# A minibinder for an Acetobacteraceae heme-binding protein

The target was a heme-binding protein from Acetobacteraceae, possibly a single domain of the full protein.

Target sequence: MQLATALDYIDRALQIARERGVKVAVAVVDAGGHLVAFKKDDGTQLGSIELALSKARTSALFLRPTEDMEKALHAGKTMIAALPNVLPAGGGAPIMVNGAVIGALGLSGGEGETDARLAEVTIKAFGIS

Starting binder, 77 residues: DIELPGFTFDKATKTFTSDKTKVDAEALIAAIRKLFGDDVEVYDDGDKIIVFKAGNVRYVVVKRRDSNTYELYRVDQ

Predicted structure:
Amino acid sequence: MQLATALDYIDRALQIARERGVKVAVAVVDAGGHLVAFKKDDGTQLGSIELALSKARTSALFLRPTEDMEKALHAGKTMIAALPNVLPAGGGAPIMVNGAVIGALGLSGGEGETDARLAEVTIKAFGIS
Amino acid sequence: DIELPGFTFDKATKTFTSDKTKVDAEALIAAIRKLFGDDVEVYDDGDKIIVFKAGNVRYVVVKRRDSNTYELYRVDQ
């Protein structure tokens, strides 16, 4: 994961969130789950800072959107809540190049499903360029 | 900004709703392809995500969970 690429994802996420009237914190981590870049919009809930970091790391370590874990938890797989170092809340998504995960994006600031949609849209917006 | 036959667009929420009582994502994909050509990518990670270009603007359409509401996102280049 290059710093310039991480910043491009973050700036895209902020733009998309603002169009929906949502103030978010956005983090990008590398494939090892280490922070590469972070931005937050002014007025974003302070609790969203740590949530964005945790969602990005969770997605990188488990190679999937964090919403998958949230859906499984809602469906009664309660052991997910006991997993160490896992935040089972939508808003984390892996960043993939040629089928390989190079990092992940974590986004927090909206309602639960809204964070998941914003993260998905951000990731897929790079898929056509 | 985008009009799709068989769908109503609400500018306030930036959402498409079918004119029928229930329409799946396949009908929406077909309508988009008819108007904007074959440069439409579809992702199915549990729900359909549709990415397309209309002129120089990229659009992403995603379905809300447990609804027939499709949210439109405009992505500037």
């Amino acid at each position: 994961m290059q710093l310039a690429t991480a910043l491009d994802y973050i700036d895209r996420a902020l733009q998309i969130a603002r169009e929906r009237g949502v103030k978010v914190a956005v983090a990008v981590v590398d494939a090892g789950g280490h922070l590469v870049a972070f931005k937050k919009d002014d007025g974003t809930q302070l609790g969203s800072i740590e949530l964005a970091l945790s969602k990005a790391r969770t997605s990188a370590l488990f190679l999937r959107p964090t919403e998958d874990m949230e859906k499984a938890l809602h469906a009664g797989k309660t052991m997910i809540a006991a997993l160490p170092n896992v935040l089972p809340a939508g808003g984390g998504a892996p960043i993939m190049v040629n089928g390989a995960v190079i990092g992940a994006l974590g986004l927090s600031g909206g309602e639960g499903e809204t964070d998941a949609r914003l993260a998905e849209v951000t990731i897929k917006a790079f898929g056509i360029s | 900004d985008i009009e799709l036959p068989g769908f109503t667009f609400d500018k306030a929420t930036k959402t498409f709703t079918s004119d029928k009582t229930k329409v799946d994502a396949e009908a929406l994909i077909a309508a988009i392809r008819k108007l904007f050509g074959d440069d439409v990518e579809v992702y199915d990670d549990g729900d359909k995500i549709i990415v397309f270009k209309a002129g120089n603007v990229r659009y992403v359409v995603v379905k809300r969970r447990d609804s027939n509401t499709y949210e439109l996102y405009r992505v500037d280049q």

The site on the target was largely helical. Its nonpolar residues, Ile16, Leu118, Val121, Ala125 and Ile128, lay among charged ones, including Arg12, Glu19, Arg20, Glu67, Lys71, Glu113, Arg117, Glu120 and Lys124. The starting binder met this surface with several β-strands and their adjoining loops.

In each round a script made one or more swaps in the parent, the best design up to that point. All structures and binding outcomes described here were computed, and none came from an assay.

## Round 1: V62L

Compared with the parent, V62L produced looser predicted binding. Val62, in the binder's sixth strand, had rested against target Arg117 and Val121. With leucine there, the binder could not be placed reliably on the target. Leucine is longer than valine and less inclined to form a strand, so either size or backbone preference may have mattered. The starting design remained the parent.

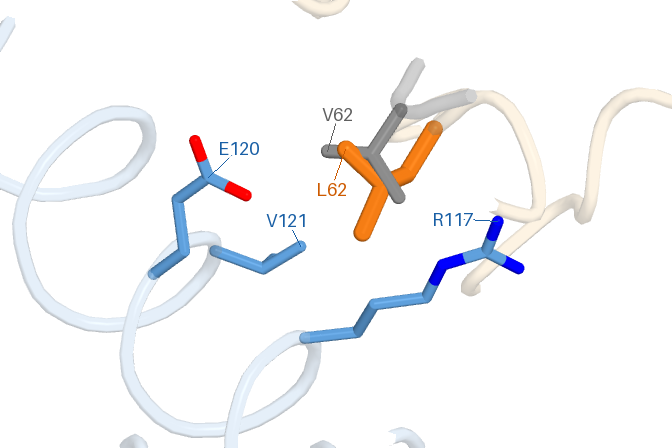
V62L near target Arg117, Glu120 and Val121, with the old side chain in gray, the new one in orange and target residues in blue. These views use one predicted model apiece and draw its polar contacts as dashes; only those that persist from model to model count as bonds in the text.

## Round 2: K48R and T69I

There was reason to expect that K48R and T69I together made binding much stronger. Lys48, in a binder loop, had made no lasting contact with the target, whereas Arg48 formed a salt bridge with target Glu120, despite lying near the positive Arg117. Binder position 69, in the seventh strand, had no consistent partner before or after.

Elsewhere, binder Lys14 and Asp44 gained salt bridges to target Glu19 and Lys124, respectively. Binder Asp47 lost its bridge to target Lys71, binder Arg65 no longer lay close to that lysine, and binder Tyr43 left target Lys124. Arginine's broad guanidinium group pairs well with a carboxylate and offered a plausible explanation, but neither swap was tested alone. Both were carried forward in the new parent.

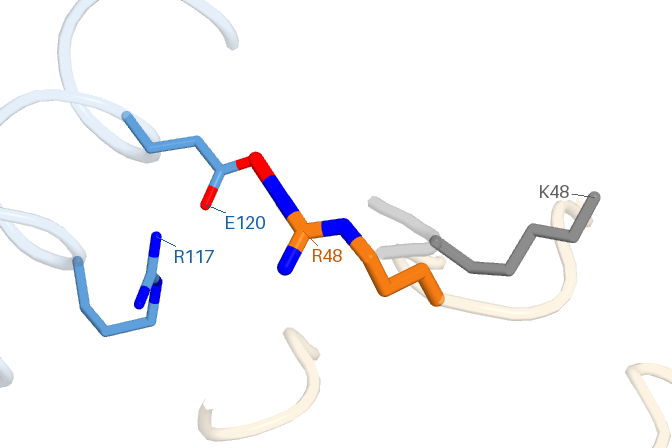
K48R beside target Arg117 and Glu120.

## Round 3: D44R

When D44R was applied, predicted binding fell sharply. Asp44, in the binder's fourth strand, had paired with target Lys124, and the variant had no dependable bound arrangement. Reversing the charge probably turned an attraction into a repulsion. The swap was dropped.

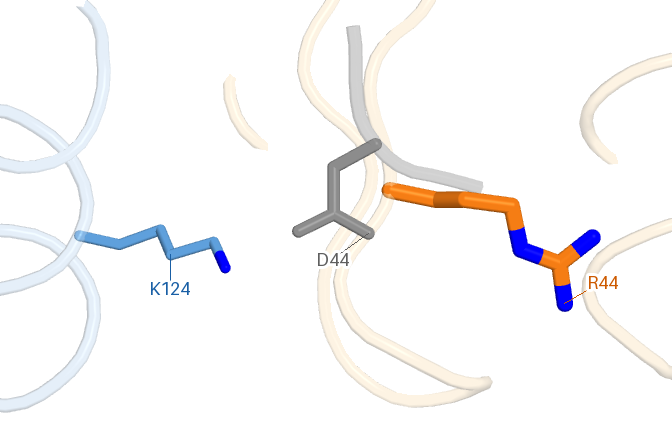
D44R laid onto the parent's pose, near target Lys124.

## Round 4: R65Y and E71D

Swapping in R65Y and E71D left a binder predicted to be weaker. The binder's loop residue Arg65 had formed salt bridges with target Glu67, Glu70 and Glu113. Tyr65 kept a contact with target Lys71 and a backbone hydrogen bond to Glu113, but a neutral ring could not replace those ion pairs.

In the binder's seventh strand, Glu71 had only grazed target Arg20 and Arg117, while Asp71 formed a salt bridge with Arg20. The loss at the acidic cluster may have outweighed this gain, although the two effects were not separated. Neither swap was kept.

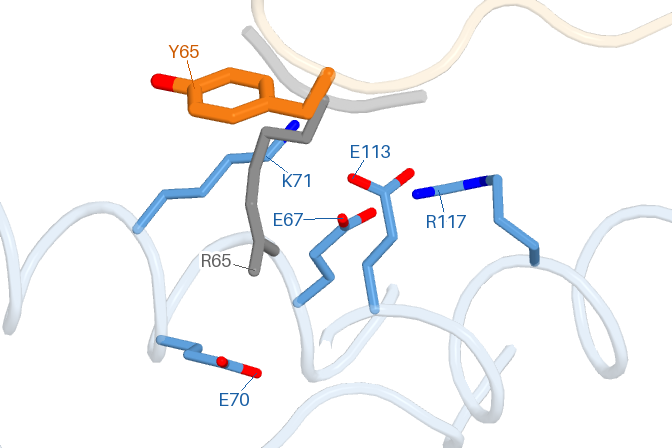
R65Y among target Glu67, Glu70, Lys71, Glu113 and Arg117.

## Round 5: D76G

Per the model, binding after D76G moved far below that of the parent. Asp76, in the seventh strand near the binder's C-terminus, had made a backbone hydrogen bond to target Arg12; Gly76 held no persistent contact. Binder Arg74 gained a salt bridge with target Glu19, and binder Arg58 was no longer close to the like-charged Arg12, yet these changes evidently did not compensate. Glycine's flexibility may have loosened the strand end in this design. The parent was retained.

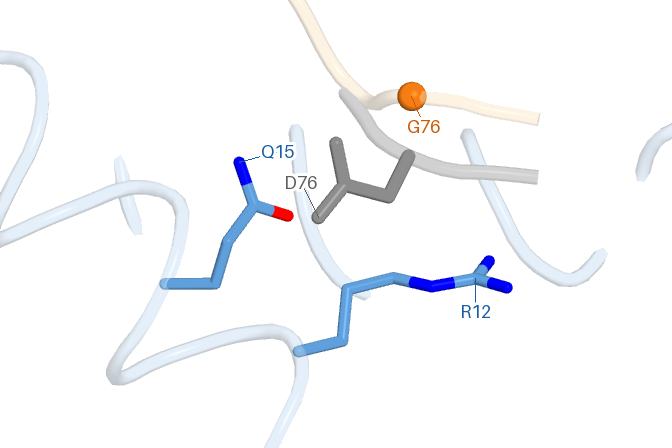
D76G with target Arg12 and Gln15.

## Round 6: Y73F

Y73F was predicted to come out about level with the parent. Tyr73, in the binder's seventh strand, had nestled against target Ile16, Arg20, Leu118 and Val121, and phenylalanine touched the same residues. This suggested that the ring did the work and the hydroxyl was dispensable. A salt bridge also appeared between binder Glu71 and target Arg20, without evident net benefit. Tyrosine stayed.

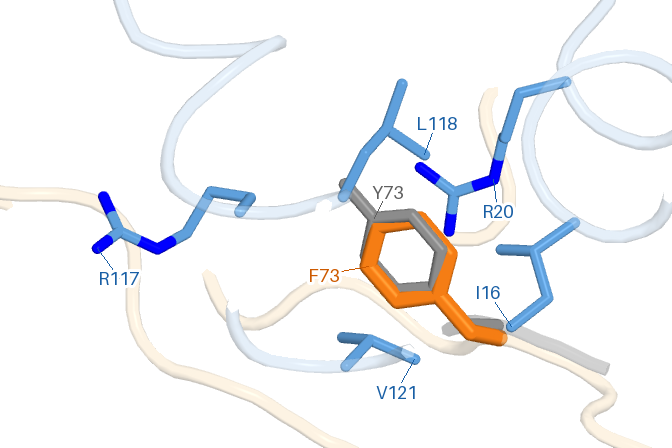
Y73F among target Ile16, Arg20, Arg117, Leu118 and Val121.

## Round 7: V62L

V62L, now made in the parent carrying Arg48 and Ile69, produced much looser predicted binding. Binder Val62 had leaned on target Arg117, and the leucine variant again lacked a trustworthy placement. A setback in both backgrounds implied that hydrophobicity alone was not enough at this strand position, and that valine's compact shape counted. The swap was discarded.

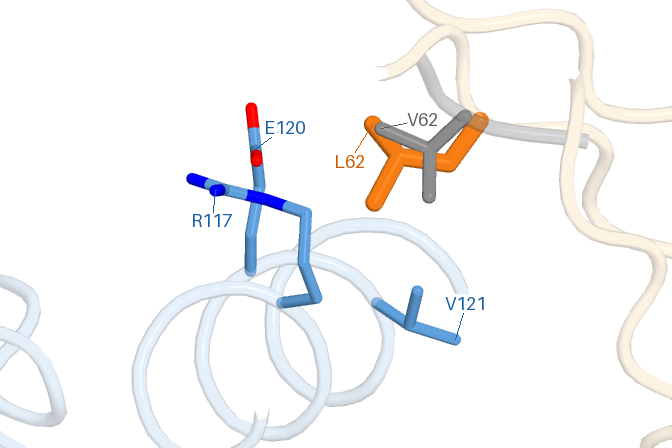
V62L beside target Arg117, Glu120 and Val121.

## Round 8: L72Q

There was reason to expect that L72Q made binding much weaker. Leu72, in the binder's seventh strand, had engaged target Arg20 through a backbone hydrogen bond, and the variant yielded no convincing complex. Glutamine offers the same backbone groups, so the contacts did not explain the result. Leucine's nonpolar side chain may have supported the binder's own fold. It was retained.

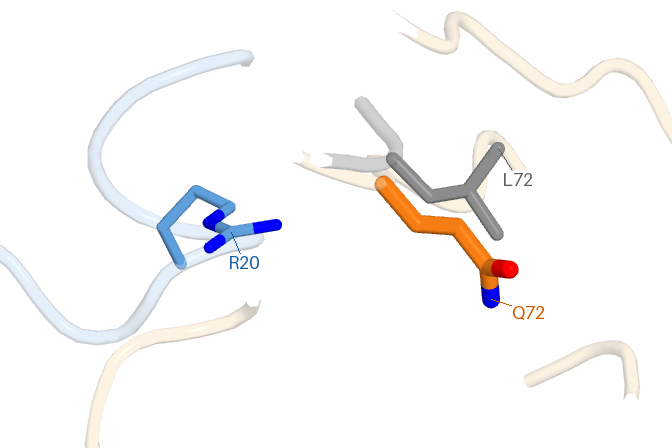
L72Q superimposed on the parent's pose, with target Arg20.

## Round 9: R48P

With R48P applied, computed binding went down. The binder's loop residue Arg48 had bridged to target Glu120, whereas Pro48 found no regular partner. The swap also removed a positive charge from the vicinity of target Arg117, but any relief was apparently smaller than the cost of losing the ion pair or constraining the loop. The parent stood.

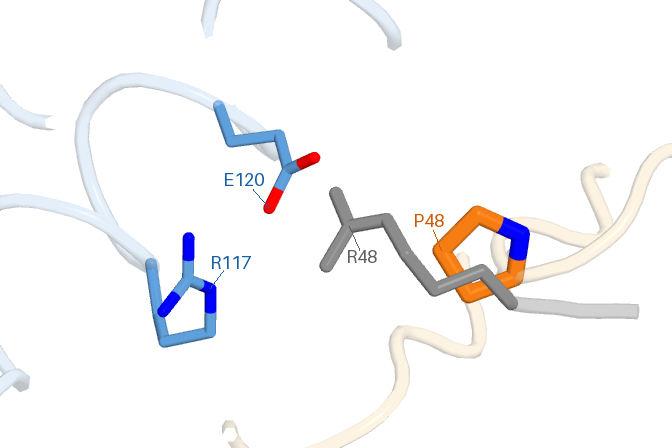
R48P near target Arg117 and Glu120.

## Round 10: R48Y

Swapping in R48Y left a far weaker binder in the prediction. Where binder Arg48 had paired with target Glu120, no contacts could be assigned to Tyr48, because the whole binding arrangement became uncertain. Like proline, tyrosine lacked the positive charge, and its bulky ring may have been harder to accommodate. Arginine was kept.

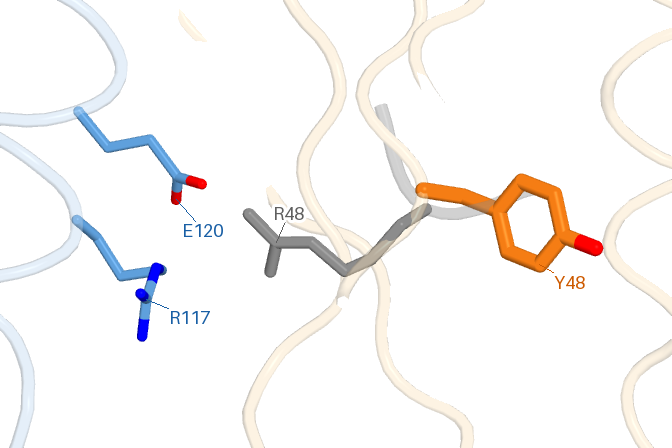
R48Y with target Arg117 and Glu120.

## Round 11: V62D

Per the model, binding after V62D moved steeply downward. Binder Val62 had lain against target Arg117, and although aspartate might in principle have paired with that arginine, no credible complex emerged. Aspartate is a poor strand former, is costly to strip of water, and would have sat near target Glu120. Taken with the leucine results, this pointed to a need for a small, nonpolar, β-branched residue. Valine remained.

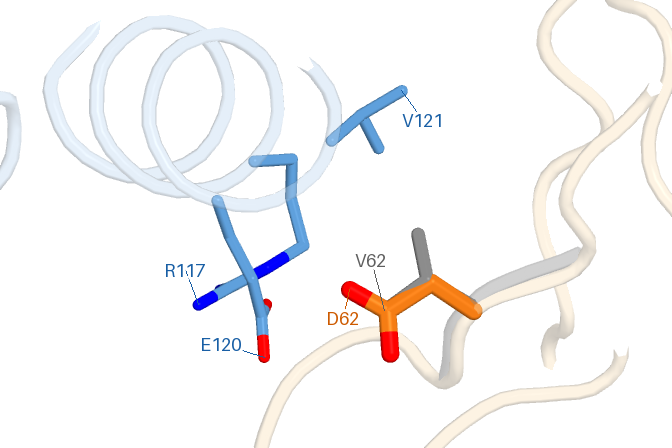
V62D laid onto the parent's pose, beside target Arg117, Glu120 and Val121.

## Round 12: R58I

R58I was predicted to finish far behind the parent. Arg58, in the binder's sixth strand, had touched target Ile128 and hydrogen-bonded to the backbone of Ala125 and Ile128. The variant's position on the target was unresolved. Isoleucine removed a like charge near target Arg12, but it lacked arginine's reach and side-chain hydrogen-bond donors, which probably mattered more. The swap was not kept.

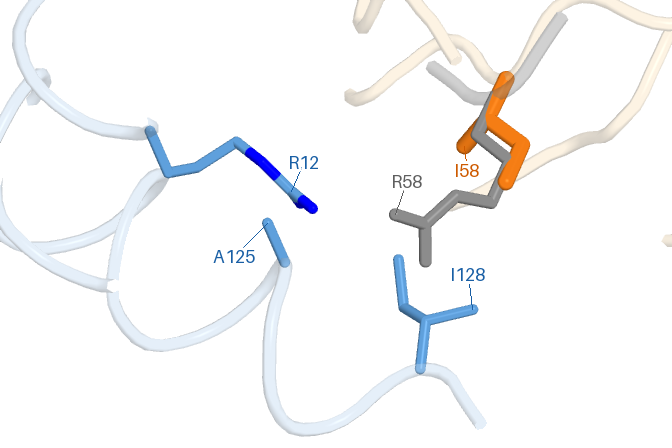
R58I superimposed on the parent's pose, with target Arg12, Ala125 and Ile128.

## Round 13: I49Y

Compared with the parent, I49Y produced tighter predicted binding. Ile49, in the binder's fifth strand, had rested against target Lys124, and Tyr49 did the same. An aromatic ring offers a broad face to a lysine's aliphatic chain and can attract its charge, which may have improved the fit.

The surroundings shifted too. Binder Val60 gained contact with target Lys124, and binder Val62 exchanged target Arg117 for Glu120. Binder Asp44 lost its salt bridge to Lys124, and binder Arg58 lost its hydrogen bond to target Ala125. The benefit could therefore have come from wider repacking. This variant became the parent.

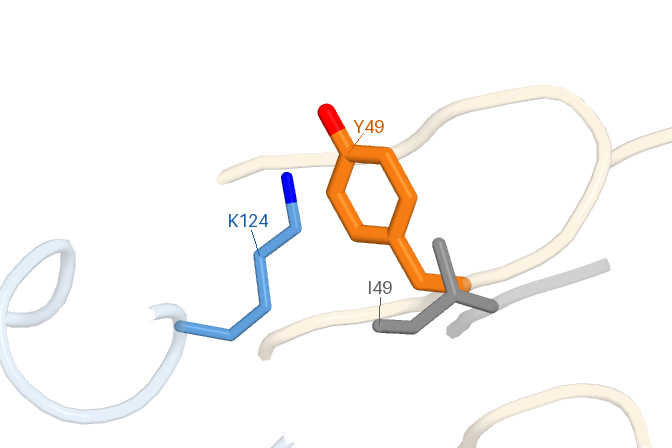
I49Y beside target Lys124.

## Round 14: R74E

There was reason to expect that R74E made binding much weaker. Arg74, in the binder's seventh strand, had made a backbone hydrogen bond to target Gln15, and the glutamate variant could not be positioned with any certainty. That bond did not require arginine, so a likelier cause was repulsion between the new carboxylate and the nearby target Glu19. The parent was unchanged.

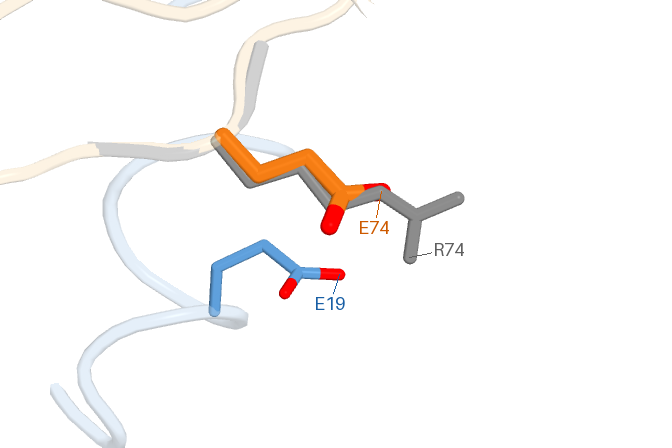
R74E laid onto the parent's pose, near target Glu19.

## Round 15: R58K

When R58K was applied, predicted binding stayed roughly flat. In this parent, binder Arg58 had touched target Ile128 and lain near Arg12. Lys58 instead donated hydrogen bonds to the backbone of target Ala125 and Ile128. Set beside the isoleucine result, this suggested that either long, positively charged side chain could serve. Arg58 stayed in place.

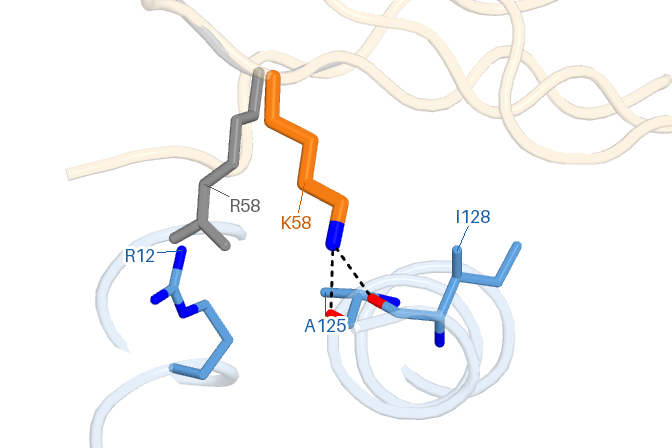
R58K among target Arg12, Ala125 and Ile128.

## Round 16: D76G

Swapping D76G into the parent carrying Tyr49 left a binder predicted to be stronger. Binder Asp76 had made backbone hydrogen bonds to target Arg12 and Gln15, but had also sat near the negative Glu19. Gly76 only brushed Arg12 and Gln15. Binder Arg74 settled against target Glu19, while binder Tyr43, Val51 and Arg58 all lost contact with target Ile128.

The same swap had fared far worse in round 5, in a parent that differed only at position 49. There, Asp76 had shown no close approach to Glu19, so relief of repulsion may have repaid glycine's flexibility only in the later setting. The swap was carried forward.

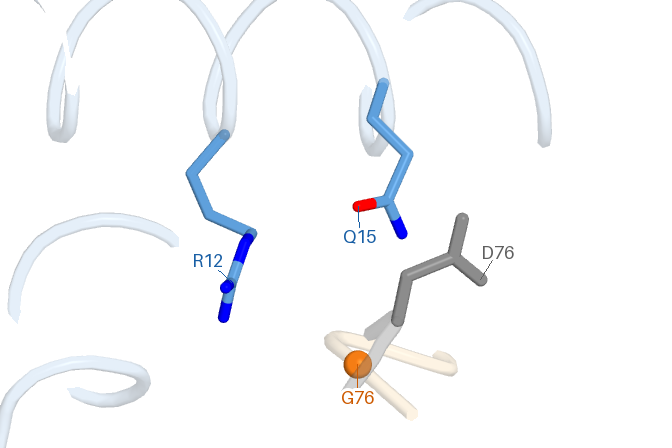
D76G near target Arg12 and Gln15.

## The final design

The best design carried K48R, I49Y, T69I and D76G. It was predicted to bind far better than the starting binder, and its interface was modelled with confidence.

Final sequence: DIELPGFTFDKATKTFTSDKTKVDAEALIAAIRKLFGDDVEVYDDGDRYIVFKAGNVRYVVVKRRDSNIYELYRVGQ

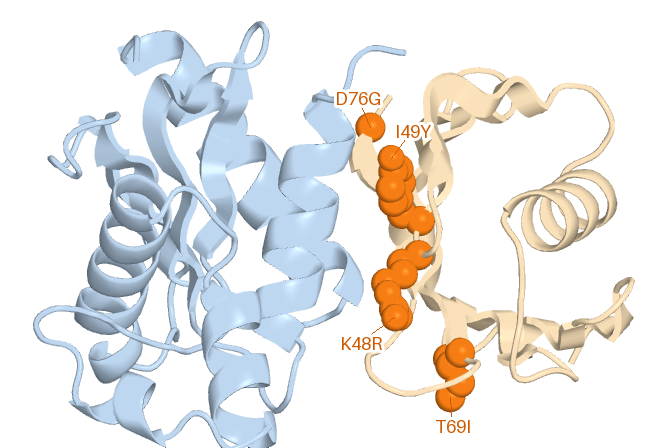
The final complex, with the target in pale blue, the binder in pale orange and the side chains that differ from the start as orange spheres.

## What the target asked of a binder

The predictions favored a nonpolar strand surface laid across the target's helices. An aromatic ring at binder position 73, tyrosine or phenylalanine, covered target Ile16, Arg20, Leu118 and Val121. Tyrosine was preferred to isoleucine at binder position 49, against target Lys124, and compact valine was preferred at 62, against target Glu120 and Val121. Binder Val60 and Val75 completed this surface but were never varied. Backbone hydrogen bonds tied binder Thr13 and Leu72 to target Arg20, and binder Val75 to target Arg12.

Around this core, the predictions favored positive side chains on the binder: arginine at 48, arginine or lysine at 58 near the backbone of target Ala125, arginine at 74 beside target Glu19, and probably arginine at 65 facing target Glu67 and Glu70. Arg48 had entered together with Ile69, however, and its bridge to target Glu120 was not among the final contacts.

The binder changes to avoid, according to the model, were leucine or aspartate at 62, proline or tyrosine at 48, isoleucine at 58, glutamine at 72, and charge reversal at 44 or 74. Glycine at 76 was favored only once Tyr49 was present, so the two were best treated as a pair.